The target was an MGMT family protein from Actinomycetes.

Target sequence: MDDLTEQVLGIVASIPAGRVMTYGGLAREVDTGARTVGRILHGGGHDIPWWRVVNADGRPYSGAADRARIKFLNESTPLLSDDPDVRVDLAQARWAPAETTASTEPVQPQQDH

Starting minibinder sequence: SDAEHYRRMPIRDLLDMIEEMLEETPVLEFPPNPEDILSYFSRLELALEEAGRRAGPEEREEWRRLARRFPREREKELRELAERERRRRQ

The predicted pose of the binder on its target:
Amino acid sequence: MDDLTEQVLGIVASIPAGRVMTYGGLAREVDTGARTVGRILHGGGHDIPWWRVVNADGRPYSGAADRARIKFLNESTPLLSDDPDVRVDLAQARWAPAETTASTEPVQPQQDH
Amino acid sequence: SDAEHYRRMPIRDLLDMIEEMLEETPVLEFPPNPEDILSYFSRLELALEEAGRRAGPEEREEWRRLARRFPREREKELRELAERERRRRQ
């Protein structure tokens, strides 16, 4: 709809499965505030991977934390904790658009056994 | 636990997280409820306490800057929450 909203949604749509951004990191990319990013992502009913944007401490949007947990597990997102408190391991999972090129395709994990 | 996690974080990462949390203004349920806001600032306060115990000479000035920002940001958010609650009741 407006230019800022399109920029935010476009970046979020580009976040690879298993990776995340923080609200602050995304806000800096589009030169706005983190609360404005949150309003855009969670106030408008958009069909985008909203769970791939988390708070700076790795916690997902509190209004849908249980749903986010399921998404993270399905995408093999690195987690520090998922019971009862879901926290993404930002040291491993944090992504930025400047990193999009050769690493945008998720690498299948090797056999875990 | 939060405290156990913060103790294990490299001090640089912990300070960077604290600064980002202060700048982020809590993005919680929208509109956020008071319990979630209070919990956010409780975790941030715990992180500041852990960083204060571990900050060496190189980090001490940065830690003090963040520690001064914390009560200002918390008061701002609590004021906005109280104002929002007042309008909702009217």

All structures and binding effects described here were predicted by computation, and none was observed in an experiment.

The first mutant combined binder substitutions E23D and E24K, and predicted affinity fell sharply. In the starting design, E23 only brushed target R28, whereas E24 hydrogen-bonded to the backbone of target Y23, G24 and A56. Lysine cannot accept such bonds and may have been a poor match there, but the mutant could not be placed reliably on the target, and the two effects were not separated.

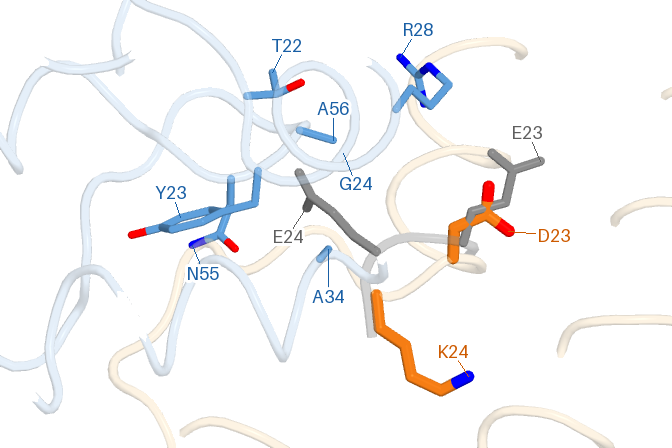
E23D and E24K laid onto the earlier pose beside target Y23, G24, R28 and A56, with old side chains gray, new ones orange and target residues blue. In every panel, a dashed line is a polar contact in that particular model; the text follows the consensus of the predictions, so the two can differ.

E20K with F30Y was predicted to impair binding. Binder E20 had hydrogen-bonded to target T22 and formed salt bridges with target R28 and R94, all of which lysine lost. Binder F30 had rested against target R39 and made a backbone hydrogen bond to target Y61, while tyrosine only grazed Y61. A positive charge near two arginines was a plausible liability, although either substitution could have contributed.

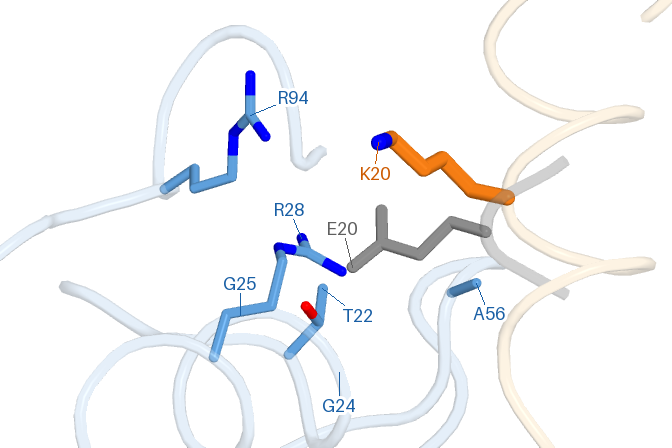
E20K with target T22, R28, A56 and R94.

E24G left predicted affinity essentially unchanged. Glycine gave up the hydrogen bonds to the target backbone and the packing against target G24, A34, N55 and A56. The contacts did not explain why this cost so little. The starting design remained the current lead.

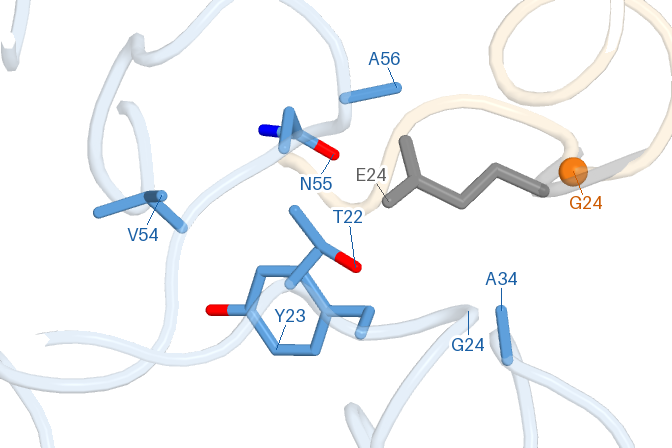
E24G with target Y23, G24, A34, N55 and A56.

R43L was expected to hurt binding. On the binder's third helix, R43 had formed a salt bridge with target D57 and lain against target R59. Leucine scarcely reached either. The salt bridge and packing were apparently worth more than relief from any repulsion between the arginines.

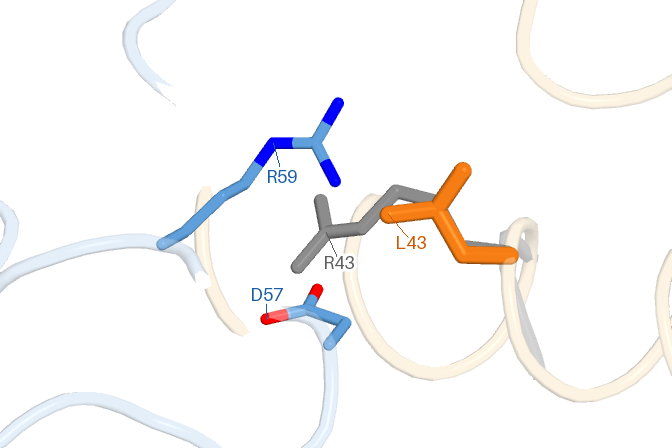
R43L beside target D57 and R59.

With E24Q, predicted affinity decreased. Glutamine kept the hydrogen bond to the backbone of target G24 but lost those to Y23 and A56, and binder E20 lost its salt bridge to target R28. Since glycine had been tolerated, the cost may have come from accommodating an imperfectly paired amide more than from missing bonds alone.

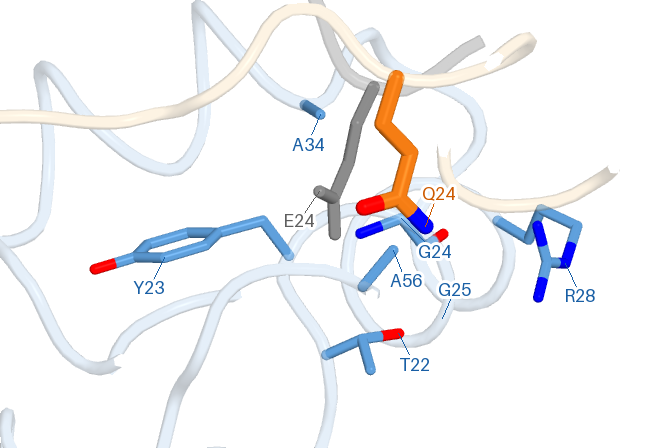
E24Q with target Y23, G24, R28, A34 and A56.

Y40N was predicted to impair binding. Both side chains made only marginal contact with target N55. Elsewhere, binder Y6 and E29 gained hydrogen bonds to target D57 and S62, respectively, while binder R43 lost its salt bridge to D57. That loss, shared with R43L, suggested an indirect effect on the third helix.

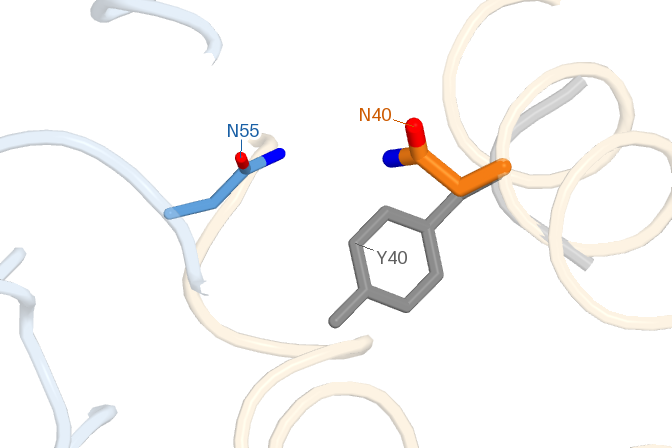
Y40N beside target N55.

H5T was predicted to improve binding. On the binder's first helix, histidine had packed against target L80 and R87. Threonine retained the L80 contact and hydrogen-bonded to R87, probably helped by carrying both a methyl and a hydroxyl group. Although binder F30 and E80 lost contacts elsewhere, this mutant became the current lead.

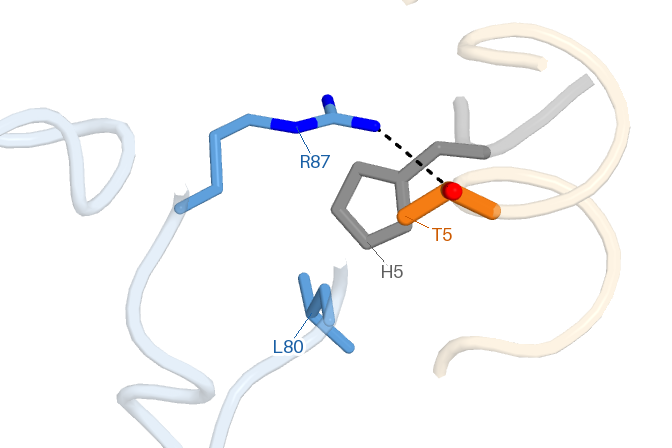
H5T beside target L80 and R87.

When V27L was added to the current lead, predicted affinity fell steeply. Binder V27 had nestled against target Y23 and A34, with a backbone hydrogen bond to target N55. Leucine lay against target R35 instead, and binder T5 and E29 lost hydrogen bonds to target R87 and S62. The longer side chain seemed not to fit the space valine had occupied.

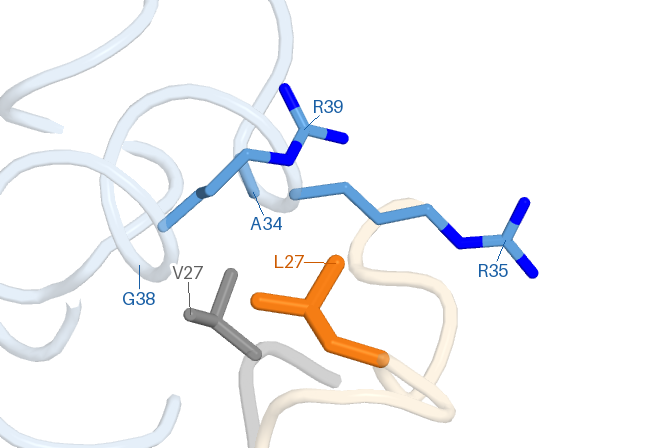
V27L near target A34, R35, G38 and R39, with the old binder laid onto the new pose.

S42G made no appreciable difference to predicted affinity. Neither serine nor glycine at this position in the binder's third helix kept a stable contact with the target, and the substitution was not retained.

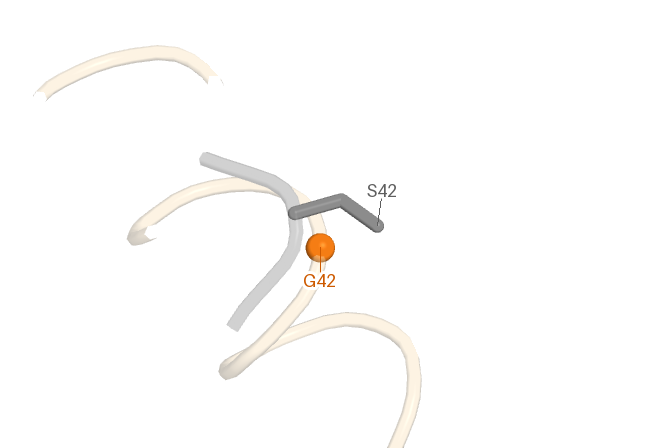
S42G, with no target residue near enough to be drawn.

L28K was expected to hurt binding severely. Binder L28 had only skimmed target Y61 and S62, whereas lysine settled against target Y23. Binder V27 lost its own contact with Y23, and binder E20 and E24 lost salt bridges to target R28. The new contact may therefore have displaced more useful ones.

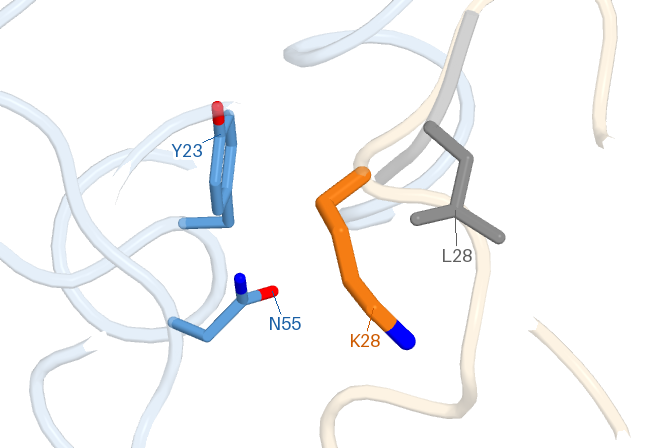
L28K near target Y23 and N55, with the old binder laid onto the new pose.

S1W together with V27Q produced a large decrease in predicted affinity. Binder residue 1 hardly engaged target R87 in either form. Glutamine at position 27, like leucine, left target Y23, A34 and N55 for R35. The resemblance cast suspicion on V27Q, though the tryptophan was never tested alone.

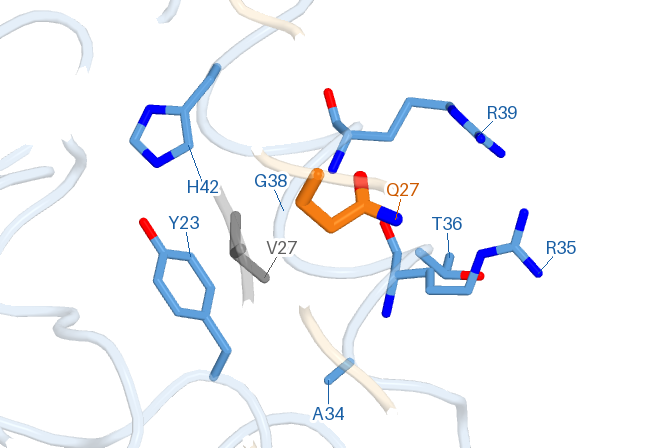
V27Q with target Y23, A34, R35 and R39.

The pair T25A and V27I was predicted to impair binding. Alanine lost the contact that binder T25 had made with target R35. Isoleucine, branched near the backbone like valine, still reached target Y23 but lost the packing on A34 and the backbone hydrogen bond to N55. Even one extra carbon may have been awkward here, although T25A could also have been responsible.

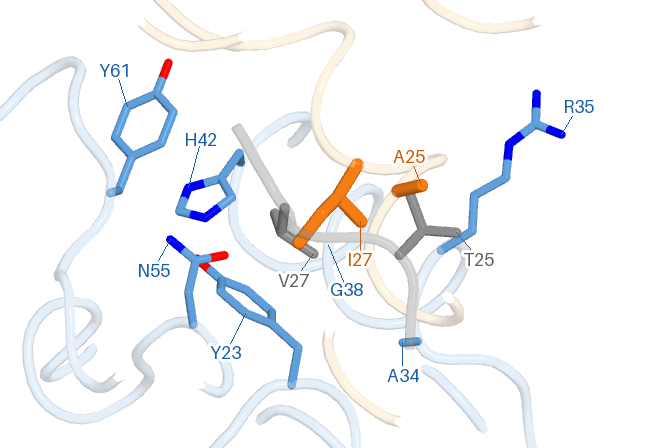
T25A and V27I with target Y23, A34, R35 and N55.

With P34A and L81F, predicted affinity rose. Neither binder position, in the third and fourth helices respectively, held a lasting target contact before or after. Binder F30 gained packing against target R39 and Y61, while binder E20 lost its salt bridge to target R28. An adjustment within the binder was a possible cause, but neither substitution could be singled out. Both joined H5T in the current lead.

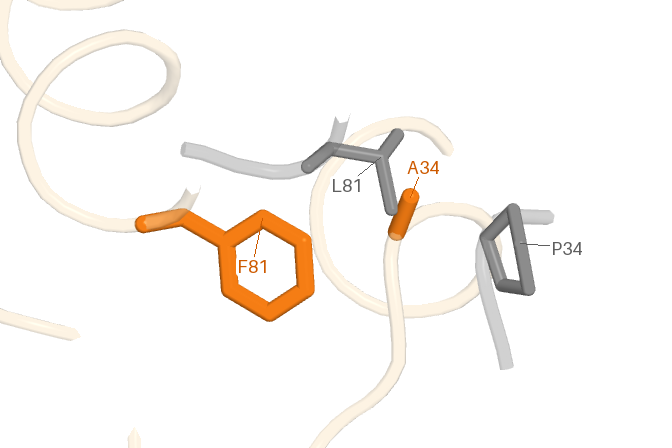
Binder substitutions P34A and L81F, with no target residue near enough to be drawn.

P26F was predicted to impair binding greatly. Binder P26 had made only glancing contact with target R35 and N55. Phenylalanine packed against target Y23 and R35, but the adjacent binder V27 lost its backbone hydrogen bond to N55. Either the bulky ring or the removal of proline's backbone constraint may have disturbed this segment.

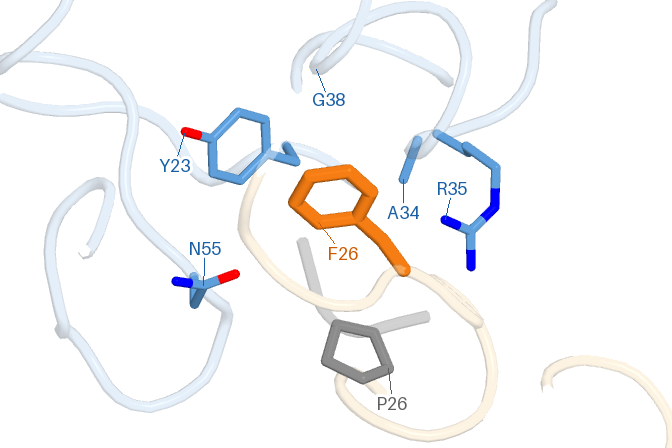
P26F with target Y23, R35 and N55.

E24Q was tried again in the current lead, and predicted affinity fell. Here binder E24 had packed against target G24 and formed a salt bridge with target R28. Glutamine hydrogen-bonded to target T22 and the G24 backbone, but these neutral interactions apparently did not make up for the lost ion pair.

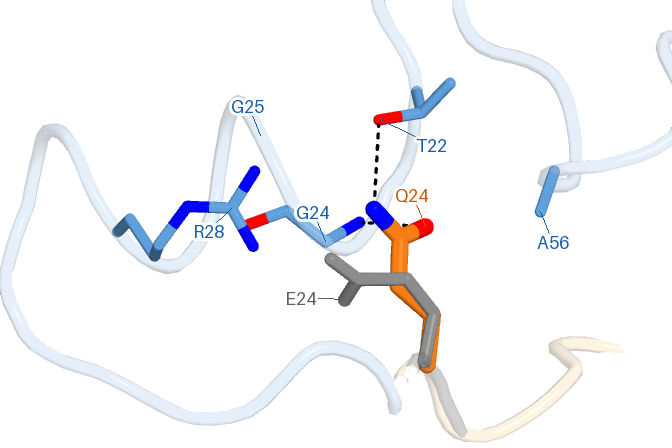
E24Q with target T22, G24 and R28.

The reversion T5H was expected to hurt binding considerably. Binder T5 had packed against target L80 and R87 and hydrogen-bonded to R87, while histidine kept only the L80 contact. Farther away, binder V27 lost its bond to target N55 and binder F30 its packing on target Y61. Together with H5T, this supported a preference for the small hydroxyl-bearing residue beside target R87.

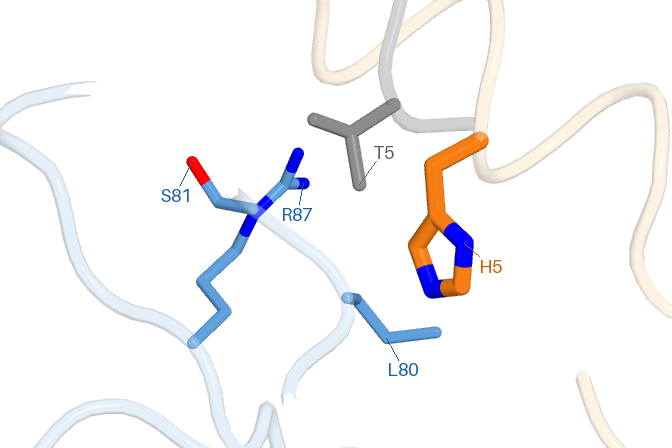
T5H beside target L80, S81 and R87.

For R8E combined with M17E, predicted affinity decreased markedly. Binder R8 had hydrogen-bonded to the backbone of target L80, a contact glutamate did not maintain. Binder residue 17 still lay against target D57, but now brought a carboxylate to an acidic neighbor in place of neutral methionine. Both the lost bond and charge repulsion were plausible causes.

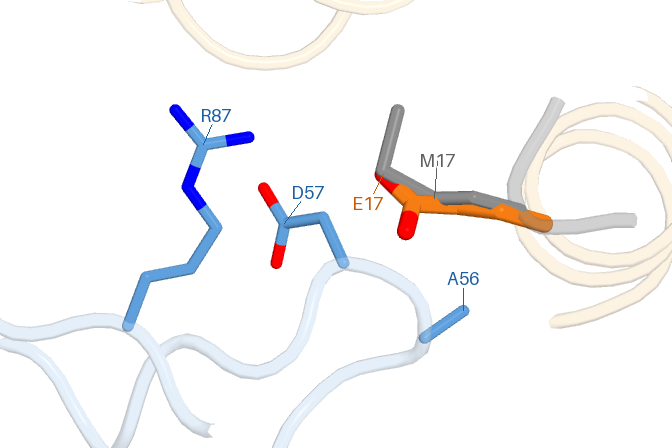
M17E with target A56, D57 and R87.

P31A was predicted to improve binding greatly. The proline, in the loop after the binder's second helix, had no stable target contact, and alanine only brushed target S62. The pose shifted, however. Binder E20 gained a hydrogen bond to the backbone of target G25, and binder E24 packed against target Y23 and bonded to its backbone while giving up the R28 salt bridge. Binder T5 and M21 lost packing on target L80 and A56, respectively. Removing proline may have freed the loop and let the helix seat better. This mutant became the current lead.

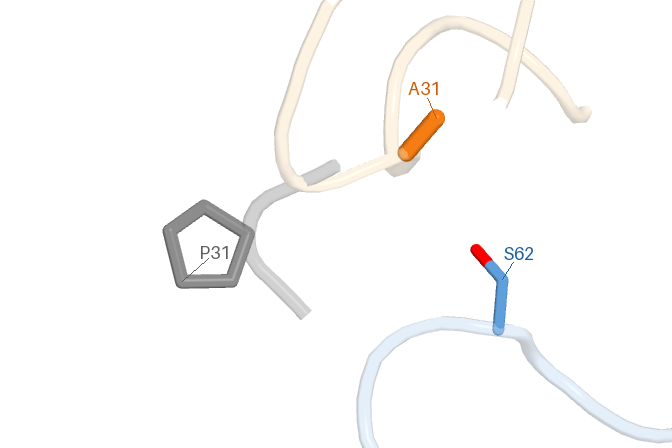
P31A beside target S62, with the old binder laid onto the new pose.

In this background, E24Q caused predicted affinity to fall sharply. Binder E24 had hydrogen-bonded to the backbone of target Y23, G24 and A56. Glutamine still packed against target Y23 and N55 but hydrogen-bonded only to N55, and binder E20 lost its bond to target G25. A carboxylate accepts hydrogen bonds through both oxygens, whereas an amide replaces one with a donor, which probably suited this site poorly.

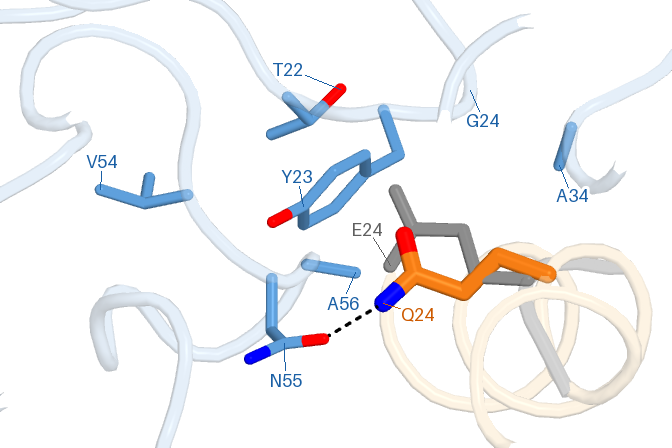
E24Q with target Y23, G24, N55 and A56.

The best design overall carried H5T, P31A, P34A and L81F. Its interface was modelled with confidence, and its predicted affinity was far above that of the starting design.

Final minibinder sequence: SDAETYRRMPIRDLLDMIEEMLEETPVLEFAPNAEDILSYFSRLELALEEAGRRAGPEEREEWRRLARRFPREREKELREFAERERRRRQ

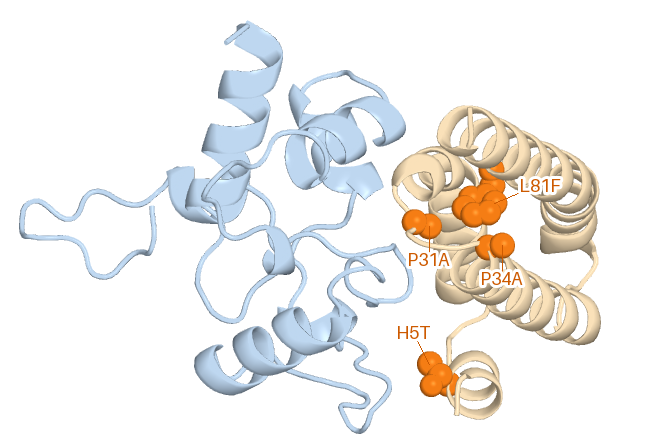
The final complex, with the target pale blue, the binder pale orange and the side chains at H5T, P31A, P34A and L81F as orange spheres.

The predictions favored an interface centered on the binder's second helix. Glutamate at binder position 20 engaged target T22, G25, R28 and R94, and glutamate at 24 met the target backbone at Y23, G24 and A56. Glutamine at 24 was consistently disfavored, although glycine was tolerated in the starting design. Compact valine suited binder position 27, against target Y23 and A34, while phenylalanine at 30 covered target G38, R39 and H42. On the flanking helices, the predictions preferred threonine at 5 for target R87, tyrosine at 40 near target N55, and arginine at 43 for target D57. Alanine at binder position 31, and alanine at 34 paired with phenylalanine at 81, were favored despite little or no direct contact.

The predictions argued against larger side chains at binder position 27, a bulky ring at 26 and lysine at 28. On the less certain evidence of paired substitutions, they also discouraged lysine at 20 or 24, and glutamate in place of binder R8 or of binder M17, which faced the acidic D57 of the target.